# Fitting a minibinder to a mixed nonpolar and acidic surface

How does a small protein grip a surface where greasy side chains sit beside charged ones? Nonpolar groups favor burial, while acidic side chains and exposed backbone need new partners when they give up water. This site, built from helix, strand and loop residues, presents all of these.

The target is the type VII toxin-antitoxin system MntA family adenylyltransferase antitoxin from Desulfallas sp. Bu1-1, and the binder is a 74-residue minibinder. Nothing here is measured in an assay: the structures and all effects on binding are computed.

Target sequence: MARTAHTPGLINIEPFIPALLKYFANNNDITAAYLYGSYGTGAQTPLSDVDLGILLTQGVKRTLIKQMEIESDIAGICRNDDINVLILNDGPVLLQFKVISTGRLLYERDPHTVNNFQEIFYPRSIF

Starting binder sequence: QLLDLDLRGNYQKFRLKNGRLAFAVRRRDDDDDDDADVVVFLVNPDGSVIIRPVPLPVDENGRFSRADVERALQ

The two are predicted to dock like this:
Amino acid sequence: MARTAHTPGLINIEPFIPALLKYFANNNDITAAYLYGSYGTGAQTPLSDVDLGILLTQGVKRTLIKQMEIESDIAGICRNDDINVLILNDGPVLLQFKVISTGRLLYERDPHTVNNFQEIFYPRSIF
Amino acid sequence: QLLDLDLRGNYQKFRLKNGRLAFAVRRRDDDDDDDADVVVFLVNPDGSVIIRPVPLPVDENGRFSRADVERALQ
Repeated sequence: MARTAHTPGLINIEPFIPALLKYFANNNDITAAYLYGSYGTGAQTPLSDVDLGILLTQGVKRTLIKQMEIESDIAGICRNDDINVLILNDGPVLLQFKVISTGRLLYERDPHTVNNFQEIFYPRSIF
Repeated sequence: QLLDLDLRGNYQKFRLKNGRLAFAVRRRDDDDDDDADVVVFLVNPDGSVIIRPVPLPVDENGRFSRADVERALQ
């Protein structure tokens, strides 16, 4: 049994992050990107995916096609088809919170947009 | 506009022999024992997306095979 071909693939996108940042900066439809989920924690399954949460610029249509386009672009950049993209703008509140609270902010075009998105989940009390 | 799904639509991904990434999205299925009514989204190298509604055979677990997807897209 060739388990080594199916060893839990710790997908490593770190070498590709500079190219991803360039992609995000050059794609005006994207205003922020988070890396979340089991990546880097060792909790991945044998075919574990890398999860990216994308915040689209205001006014961009939030369609499954847009998600597929971005997912395909990122797969090409990272040379890995096991990278999933989630559009965060209208996703379930609980999933949005999970991405923000446990994720790594990779890219932000405009700090105001990211702050406003995150304030939904963190009250502006005396901290 | 045909598939105004939520942002986490259910699909299977297939890297085709020609290098394109295909996303197979199953429509509502009235008959699990026959070919499923599927919409395949093909992402071209220029980023454009081609949409092809195709019937696809499903296995006992409701999954599609790459070979059947390739054949349906010819």

Every mutation is in the binder. Each mutant is made from, and compared with, the baseline, meaning the best design so far.

## R8→N

Binder R8 sits in a loop and lies against target L86 and L95. Is it correct to say that R8→N outperforms the baseline in predicted binding?

Result: It is; the mutant is predicted to outperform the start, and N8 is carried forward. N8 keeps the contact with target L86 and forms hydrogen bonds with target Q67 and the backbone of I87. Binder L7 and Y11 also gain contacts with target T63 and E71, respectively. The short amide probably suits these nearby polar groups better than a long, flexible arginine does.

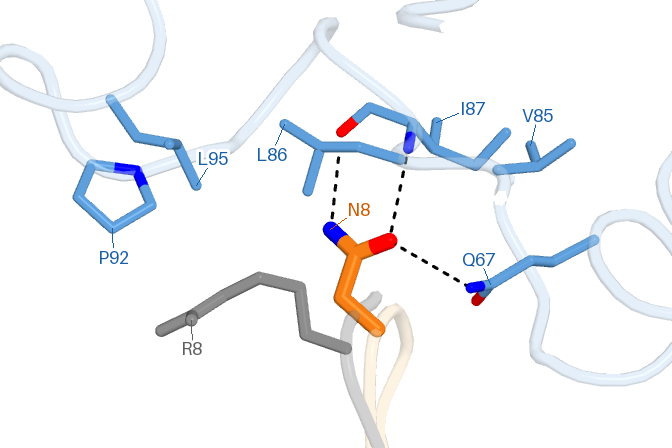
R8→N, with the old side chain in gray, the new one in orange, and target residues including Q67, L86 and I87 in blue. Throughout, dashed lines are the polar contacts of just the one model drawn; the description keeps to bonds found in a majority of the models.

## V25→A

Binder V25, on strand 2, only grazes target L64 and M68. Is the V25→A version expected to be a better binder than the baseline?

Result: No, it is predicted to be a poorer binder, so V25 stays. A25 has no lasting contact with the target. Valine's extra methyl groups may help fill the interface, or its branched shape may steady the strand.

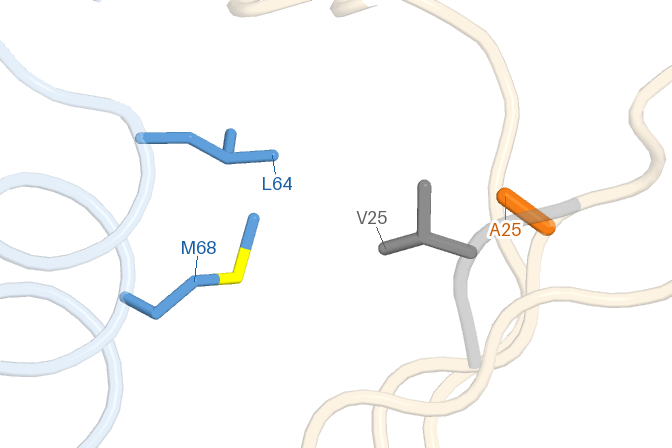
V25→A beside target L64 and M68.

## L7→W/Y11→Q

In the binder's loop, L7 rests on target R62, T63 and I87. Binder Y11 lies against target L64 and E71 and hydrogen-bonds to Q67 and E71. True or false: L7→W/Y11→Q would boost predicted affinity?

Result: False; predicted affinity falls sharply, and the baseline stands. The mutant cannot be placed reliably on the target. Tryptophan may crowd the loop, and glutamine lacks tyrosine's broad ring, but the two effects cannot be separated.

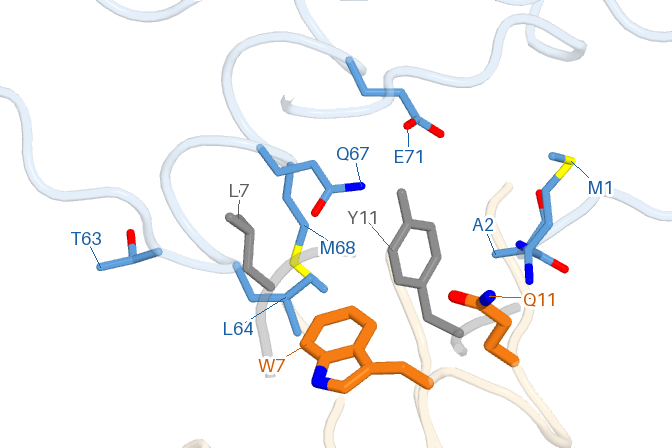
L7→W/Y11→Q laid onto the earlier design's pose, near target T63, L64, Q67 and E71.

## D6→G/G9→T

Binder loop residues D6 and G9 both brush target L64, and G9 also skims target Q67. Does D6→G/G9→T affect modelled binding?

Result: It seems to: predicted binding improves, and both mutations join the baseline. T9 now settles against target L64, while G6 remains in light contact with it. Threonine offers surface that glycine lacks, and dropping an aspartate may help near an acidic site. Either change could be responsible.

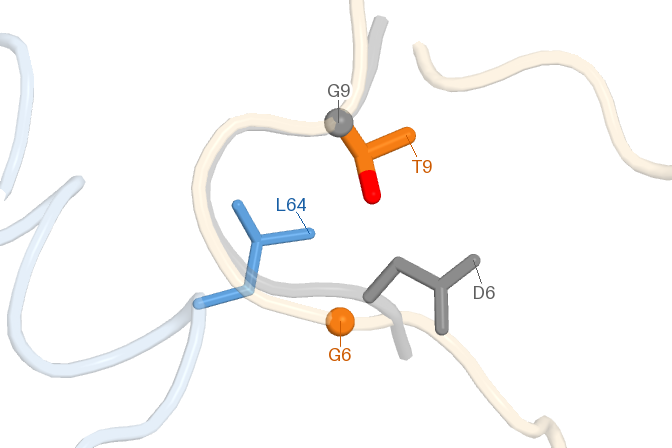
D6→G/G9→T around target L64.

## K13→L/I51→A

Binder K13, on strand 1, lies along target E71 and forms a salt bridge with it. It also hydrogen-bonds to target N84 and the backbone of D81 and I83. Binder I51, on strand 4, just reaches target I65. Does K13→L/I51→A improve computed affinity?

Result: No, computed affinity drops steeply, and neither mutation is kept. No dependable bound arrangement emerges. Leucine can make none of lysine's polar bonds, which is the likelier cause, although trimming I51 may contribute.

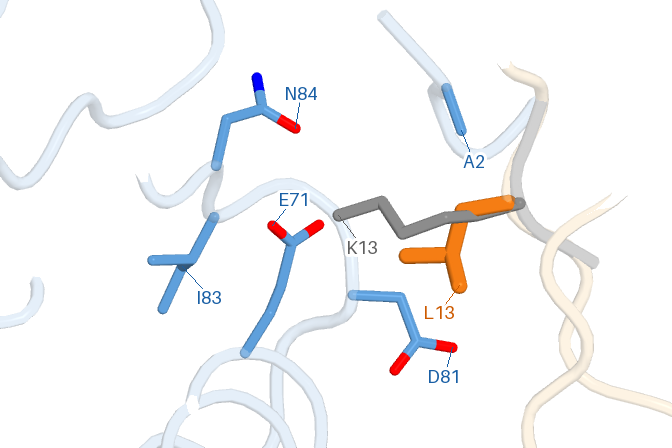
K13→L laid onto the earlier design's pose, among target E71, D81, I83 and N84.

## N8→D/Y11→H

Binder N8 links the loop to target Q67, L86 and I87. Binder Y11 now rests on target M68 and E71, with a hydrogen bond to E71. Is N8→D/Y11→H predicted to bind more strongly or more weakly than the baseline?

Result: Far more weakly, by prediction, so the baseline is unchanged. The mutant's position on the target is uncertain. Aspartate gives up the amide's hydrogen-bond donor and adds negative charge, while histidine has less reach than tyrosine. Either could undo the loop's fit.

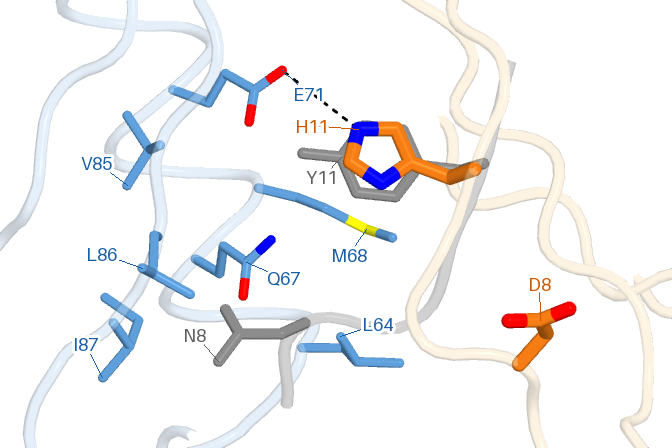
N8→D/Y11→H with target Q67, M68, E71, L86 and I87.

## L3→D

Binder L3, in the loop near the start of the chain, has no consistent contact with the target. Is it correct to say that L3→D outperforms the baseline in modelled binding?

Result: It is not; the mutant is predicted to underperform, and L3 stays. D3 finds no steady partner either, but the binder shifts and its L7 loses target R62, T63 and I87. Contacts at position 3 do not explain this shift.

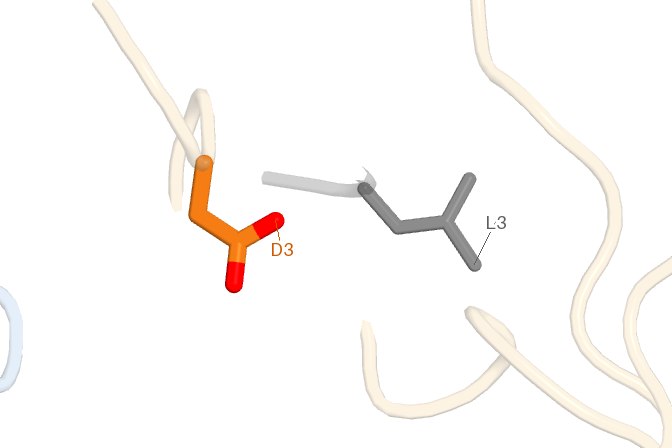
L3→D with the old binder laid onto the new pose and no target residue close enough to draw.

## L7→Y/Y11→P

Binder L7 sits against target R62, T63 and I87, and its loop neighbor Y11 meets target M68 and E71. Is the L7→Y/Y11→P version expected to be a better binder than the baseline?

Result: No, it is predicted to be a much poorer binder and is set aside. No convincing complex is found. Tyrosine may be too bulky at position 7, while proline removes the ring and hydroxyl at position 11 and restricts the backbone.

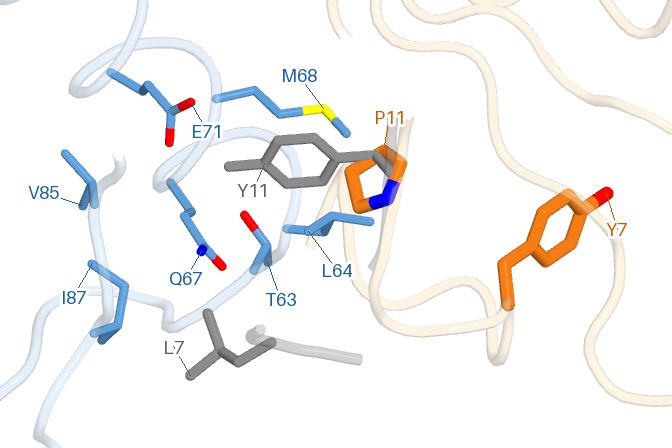
L7→Y/Y11→P laid onto the earlier design's pose, near target T63, M68, E71 and I87.

## T9→W/F23→W

Binder T9 touches target L64 from the loop, and binder F23, on strand 2, covers target M68 and E71. True or false: T9→W/F23→W would raise computed affinity?

Result: False; computed affinity goes far down, and the baseline holds. The mutant has no trustworthy binding pose. Both positions already touch the target helix, so one or both may lack room for tryptophan.

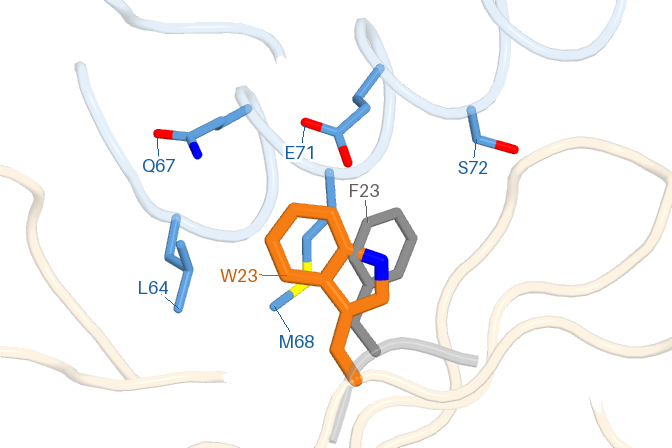
F23→W facing target M68, E71 and S72.

## L21→R/V43→N

Binder L21, on strand 2, and V43, on strand 3, both lean on target S72. Does L21→R/V43→N affect predicted binding?

Result: It seems to: predicted binding weakens greatly, and both mutations are dropped. The placement is too uncertain to assign new contacts. Replacing two nonpolar side chains with polar ones may disturb the binder's sheet or its fit against the helix.

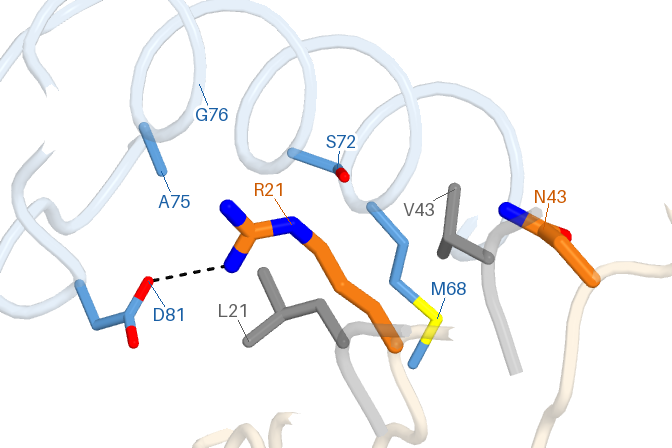
L21→R/V43→N near target M68, S72, A75 and D81.

## L7→A/V49→K

Binder L7 contacts target R62, T63 and I87 from the loop, while binder V49, on strand 4, rests on target I65. Does L7→A/V49→K improve modelled affinity?

Result: Yes, modelled affinity improves greatly, and this mutant becomes the baseline. A7 keeps leucine's partners and adds a backbone-to-backbone hydrogen bond with target R62. K49 lies along target E69 and forms a salt bridge with D73.

Elsewhere, binder L5 gains a backbone-to-backbone bond with target L64, binder V25 closes on that same leucine, and binder F23 reaches target S72. Binder N8 loses its side-chain bond to target Q67 and its contact with L86, and binder Y11 leaves target M68. Alanine plausibly lets the backbones approach while lysine matches the acidic patch, but neither mutation is tested alone.

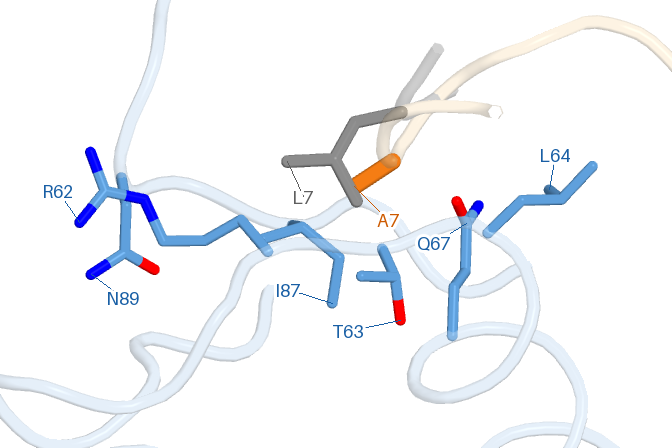
L7→A beside target R62, T63, L64 and I87.

## N8→L/V43→Q

Binder N8 bonds through its backbone to target Q67, and it touches target I87 and bonds to that residue's backbone. Binder V43 sits against target S72. Is N8→L/V43→Q predicted to be a stronger or weaker binder than the baseline?

Result: Much weaker in the prediction, so it is not kept. L8 hardly reaches target Q67, binder A7 loses its hold on target R62, and binder L3 loses a contact with target I65. Q43 hydrogen-bonds to target S72, and binder Y11 and L21 gain contacts, but these gains appear not to offset the loosened loop.

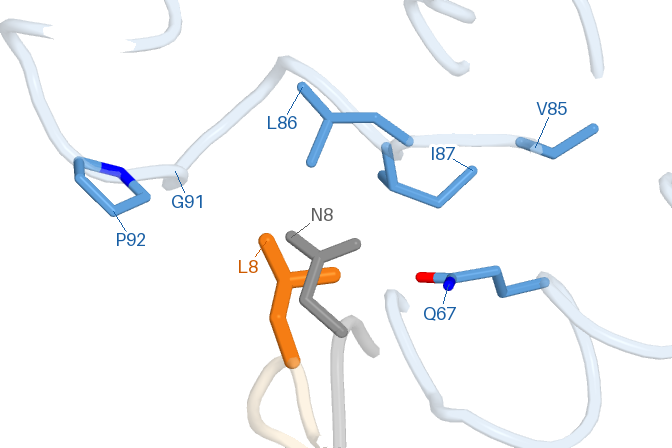
N8→L near target Q67, L86 and I87.

## K49→L

On strand 4, binder K49 runs alongside target E69 and pairs its charge with target D73. Is it correct to say that K49→L outperforms the baseline in computed binding?

Result: It is not; the mutant is predicted to underperform by a wide margin, and K49 stays. L49 nestles against target I65, M68 and E69, but the salt bridge is gone. Other contacts rearrange, with binder F23, F41 and I51 losing target E71, E69 and I65, respectively. This single mutation suggests that positive charge is worth more here than extra nonpolar contact.

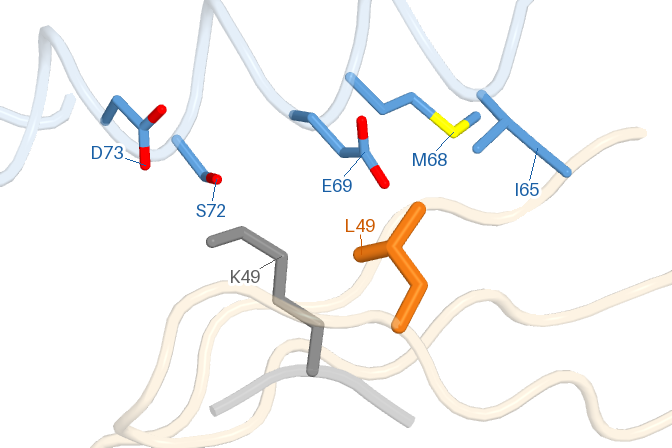
K49→L with target I65, M68, E69 and D73.

## G6→D/A7→L

Binder G6 lightly touches target R62, T63 and L64. Binder A7 fits against target R62, T63 and I87, with a backbone bond to R62. Is G6→D/A7→L, which restores both starting loop residues, expected to be a better binder than the baseline?

Result: No, it is predicted to be far poorer, so G6 and A7 remain. D6 only skims target L64, L7 keeps just target I87, and binder N8 no longer rests on I87. Since K49 is still present, the small loop residues appear to matter in their own right, though their separate shares are unknown.

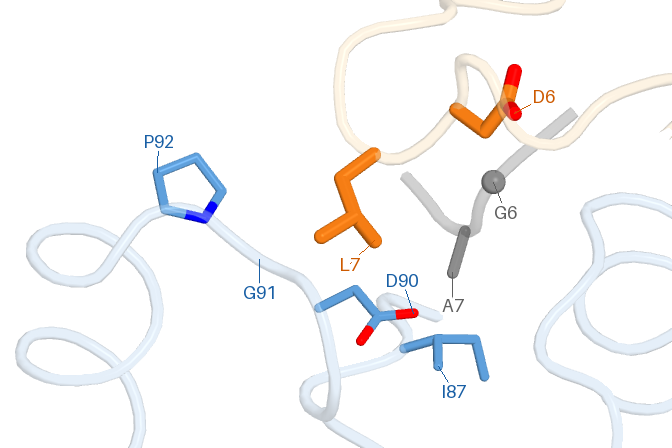
G6→D/A7→L with the old binder laid onto the new pose, near target I87, D90, G91 and P92.

## V25→A/V43→K

From the binder's sheet, V25 now presses on target L64, and V43 on target S72. True or false: V25→A/V43→K would boost predicted affinity?

Result: False; predicted affinity goes down, and both valines stay. K43 touches target S72, bonds to its backbone and forms a salt bridge with D73. A25 only brushes target L64 and M68, and binder K49 slips off target E69. V25→A is unfavorable alone in an earlier baseline and may explain the loss, but the two lysines could also compete for one acidic patch.

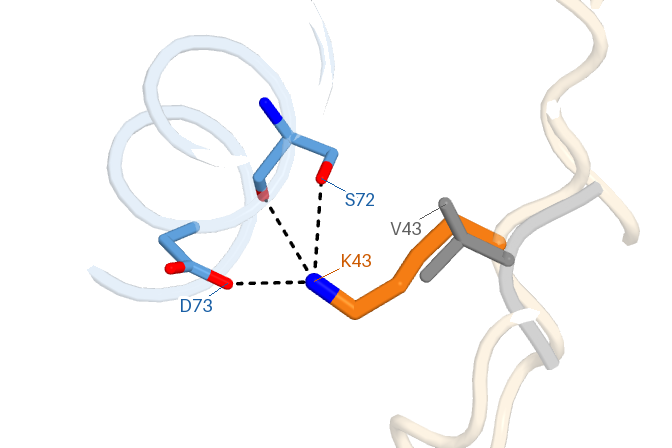
V43→K beside target S72 and D73.

## L5→F/F23→Y

Binder L5, in the loop, touches target L64 and shares a backbone hydrogen bond with it. Binder F23 spans target M68, E71 and S72. Does L5→F/F23→Y affect modelled binding?

Result: It seems to: modelled binding weakens, and the baseline stands. Both new residues keep the old contacts, Y23 adds a hydrogen bond to target E71, and binder Y11 regains target M68. The contacts do not explain the decline, though the cost of taking a hydroxyl out of water is one possibility.

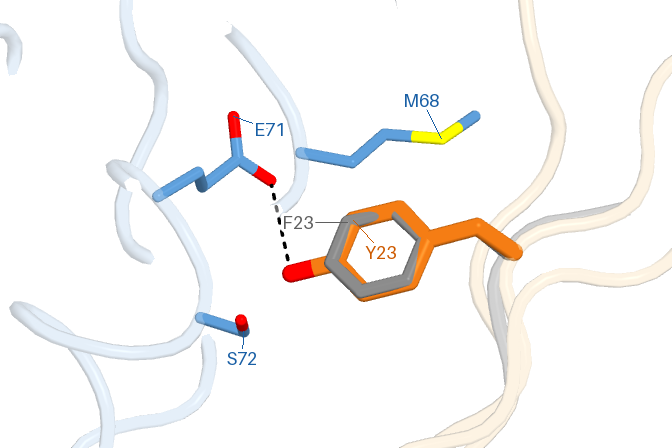
F23→Y against target M68, E71 and S72.

## What this target wants from a binder

The best design carries D6→G/L7→A/R8→N/G9→T/V49→K. It is predicted to bind far better than the start, and its interface is modelled with confidence.

Final binder sequence: QLLDLGANTNYQKFRLKNGRLAFAVRRRDDDDDDDADVVVFLVNPDGSKIIRPVPLPVDENGRFSRADVERALQ

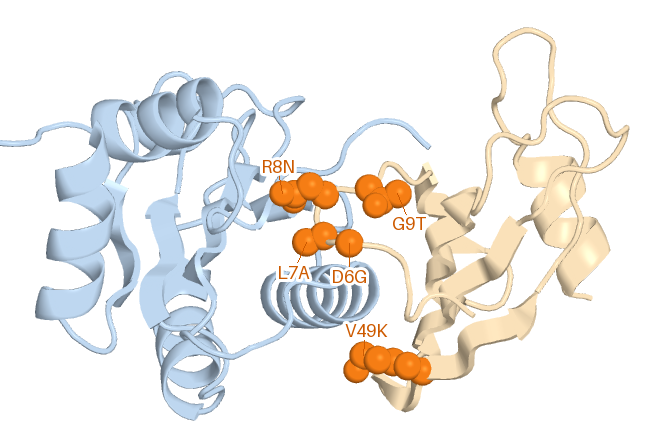
The whole final complex, with the target in pale blue, the binder in pale orange, and side chains that differ from the start as orange spheres.

The predictions favor a binder loop that comes close enough to bond with the target's backbone: L5 with target L64, A7 with target R62, and N8 with target I87. That fit goes with small residues at positions 6 and 7, a short amide at 8, and threonine at 9 against target L64.

Along the target helix, they favor nonpolar side chains at binder L3, F23, V25, F41, V43 and I51. The target's acids are met by polar partners: binder Y11 and K13 for target E71, binder R15 for target D81, and binder K49 for target D73.

The clearest things to avoid, each predicted from a single mutation, are aspartate at binder position 3, alanine at 25 and leucine at 49. Paired mutations also caution against bulky rings at 7, enlarging residues 9 and 23, making 21 and 43 polar, and replacing N8, Y11 or K13. An added hydrogen bond or salt bridge does not guarantee better predicted binding, so judge each one by what happens across the rest of the interface.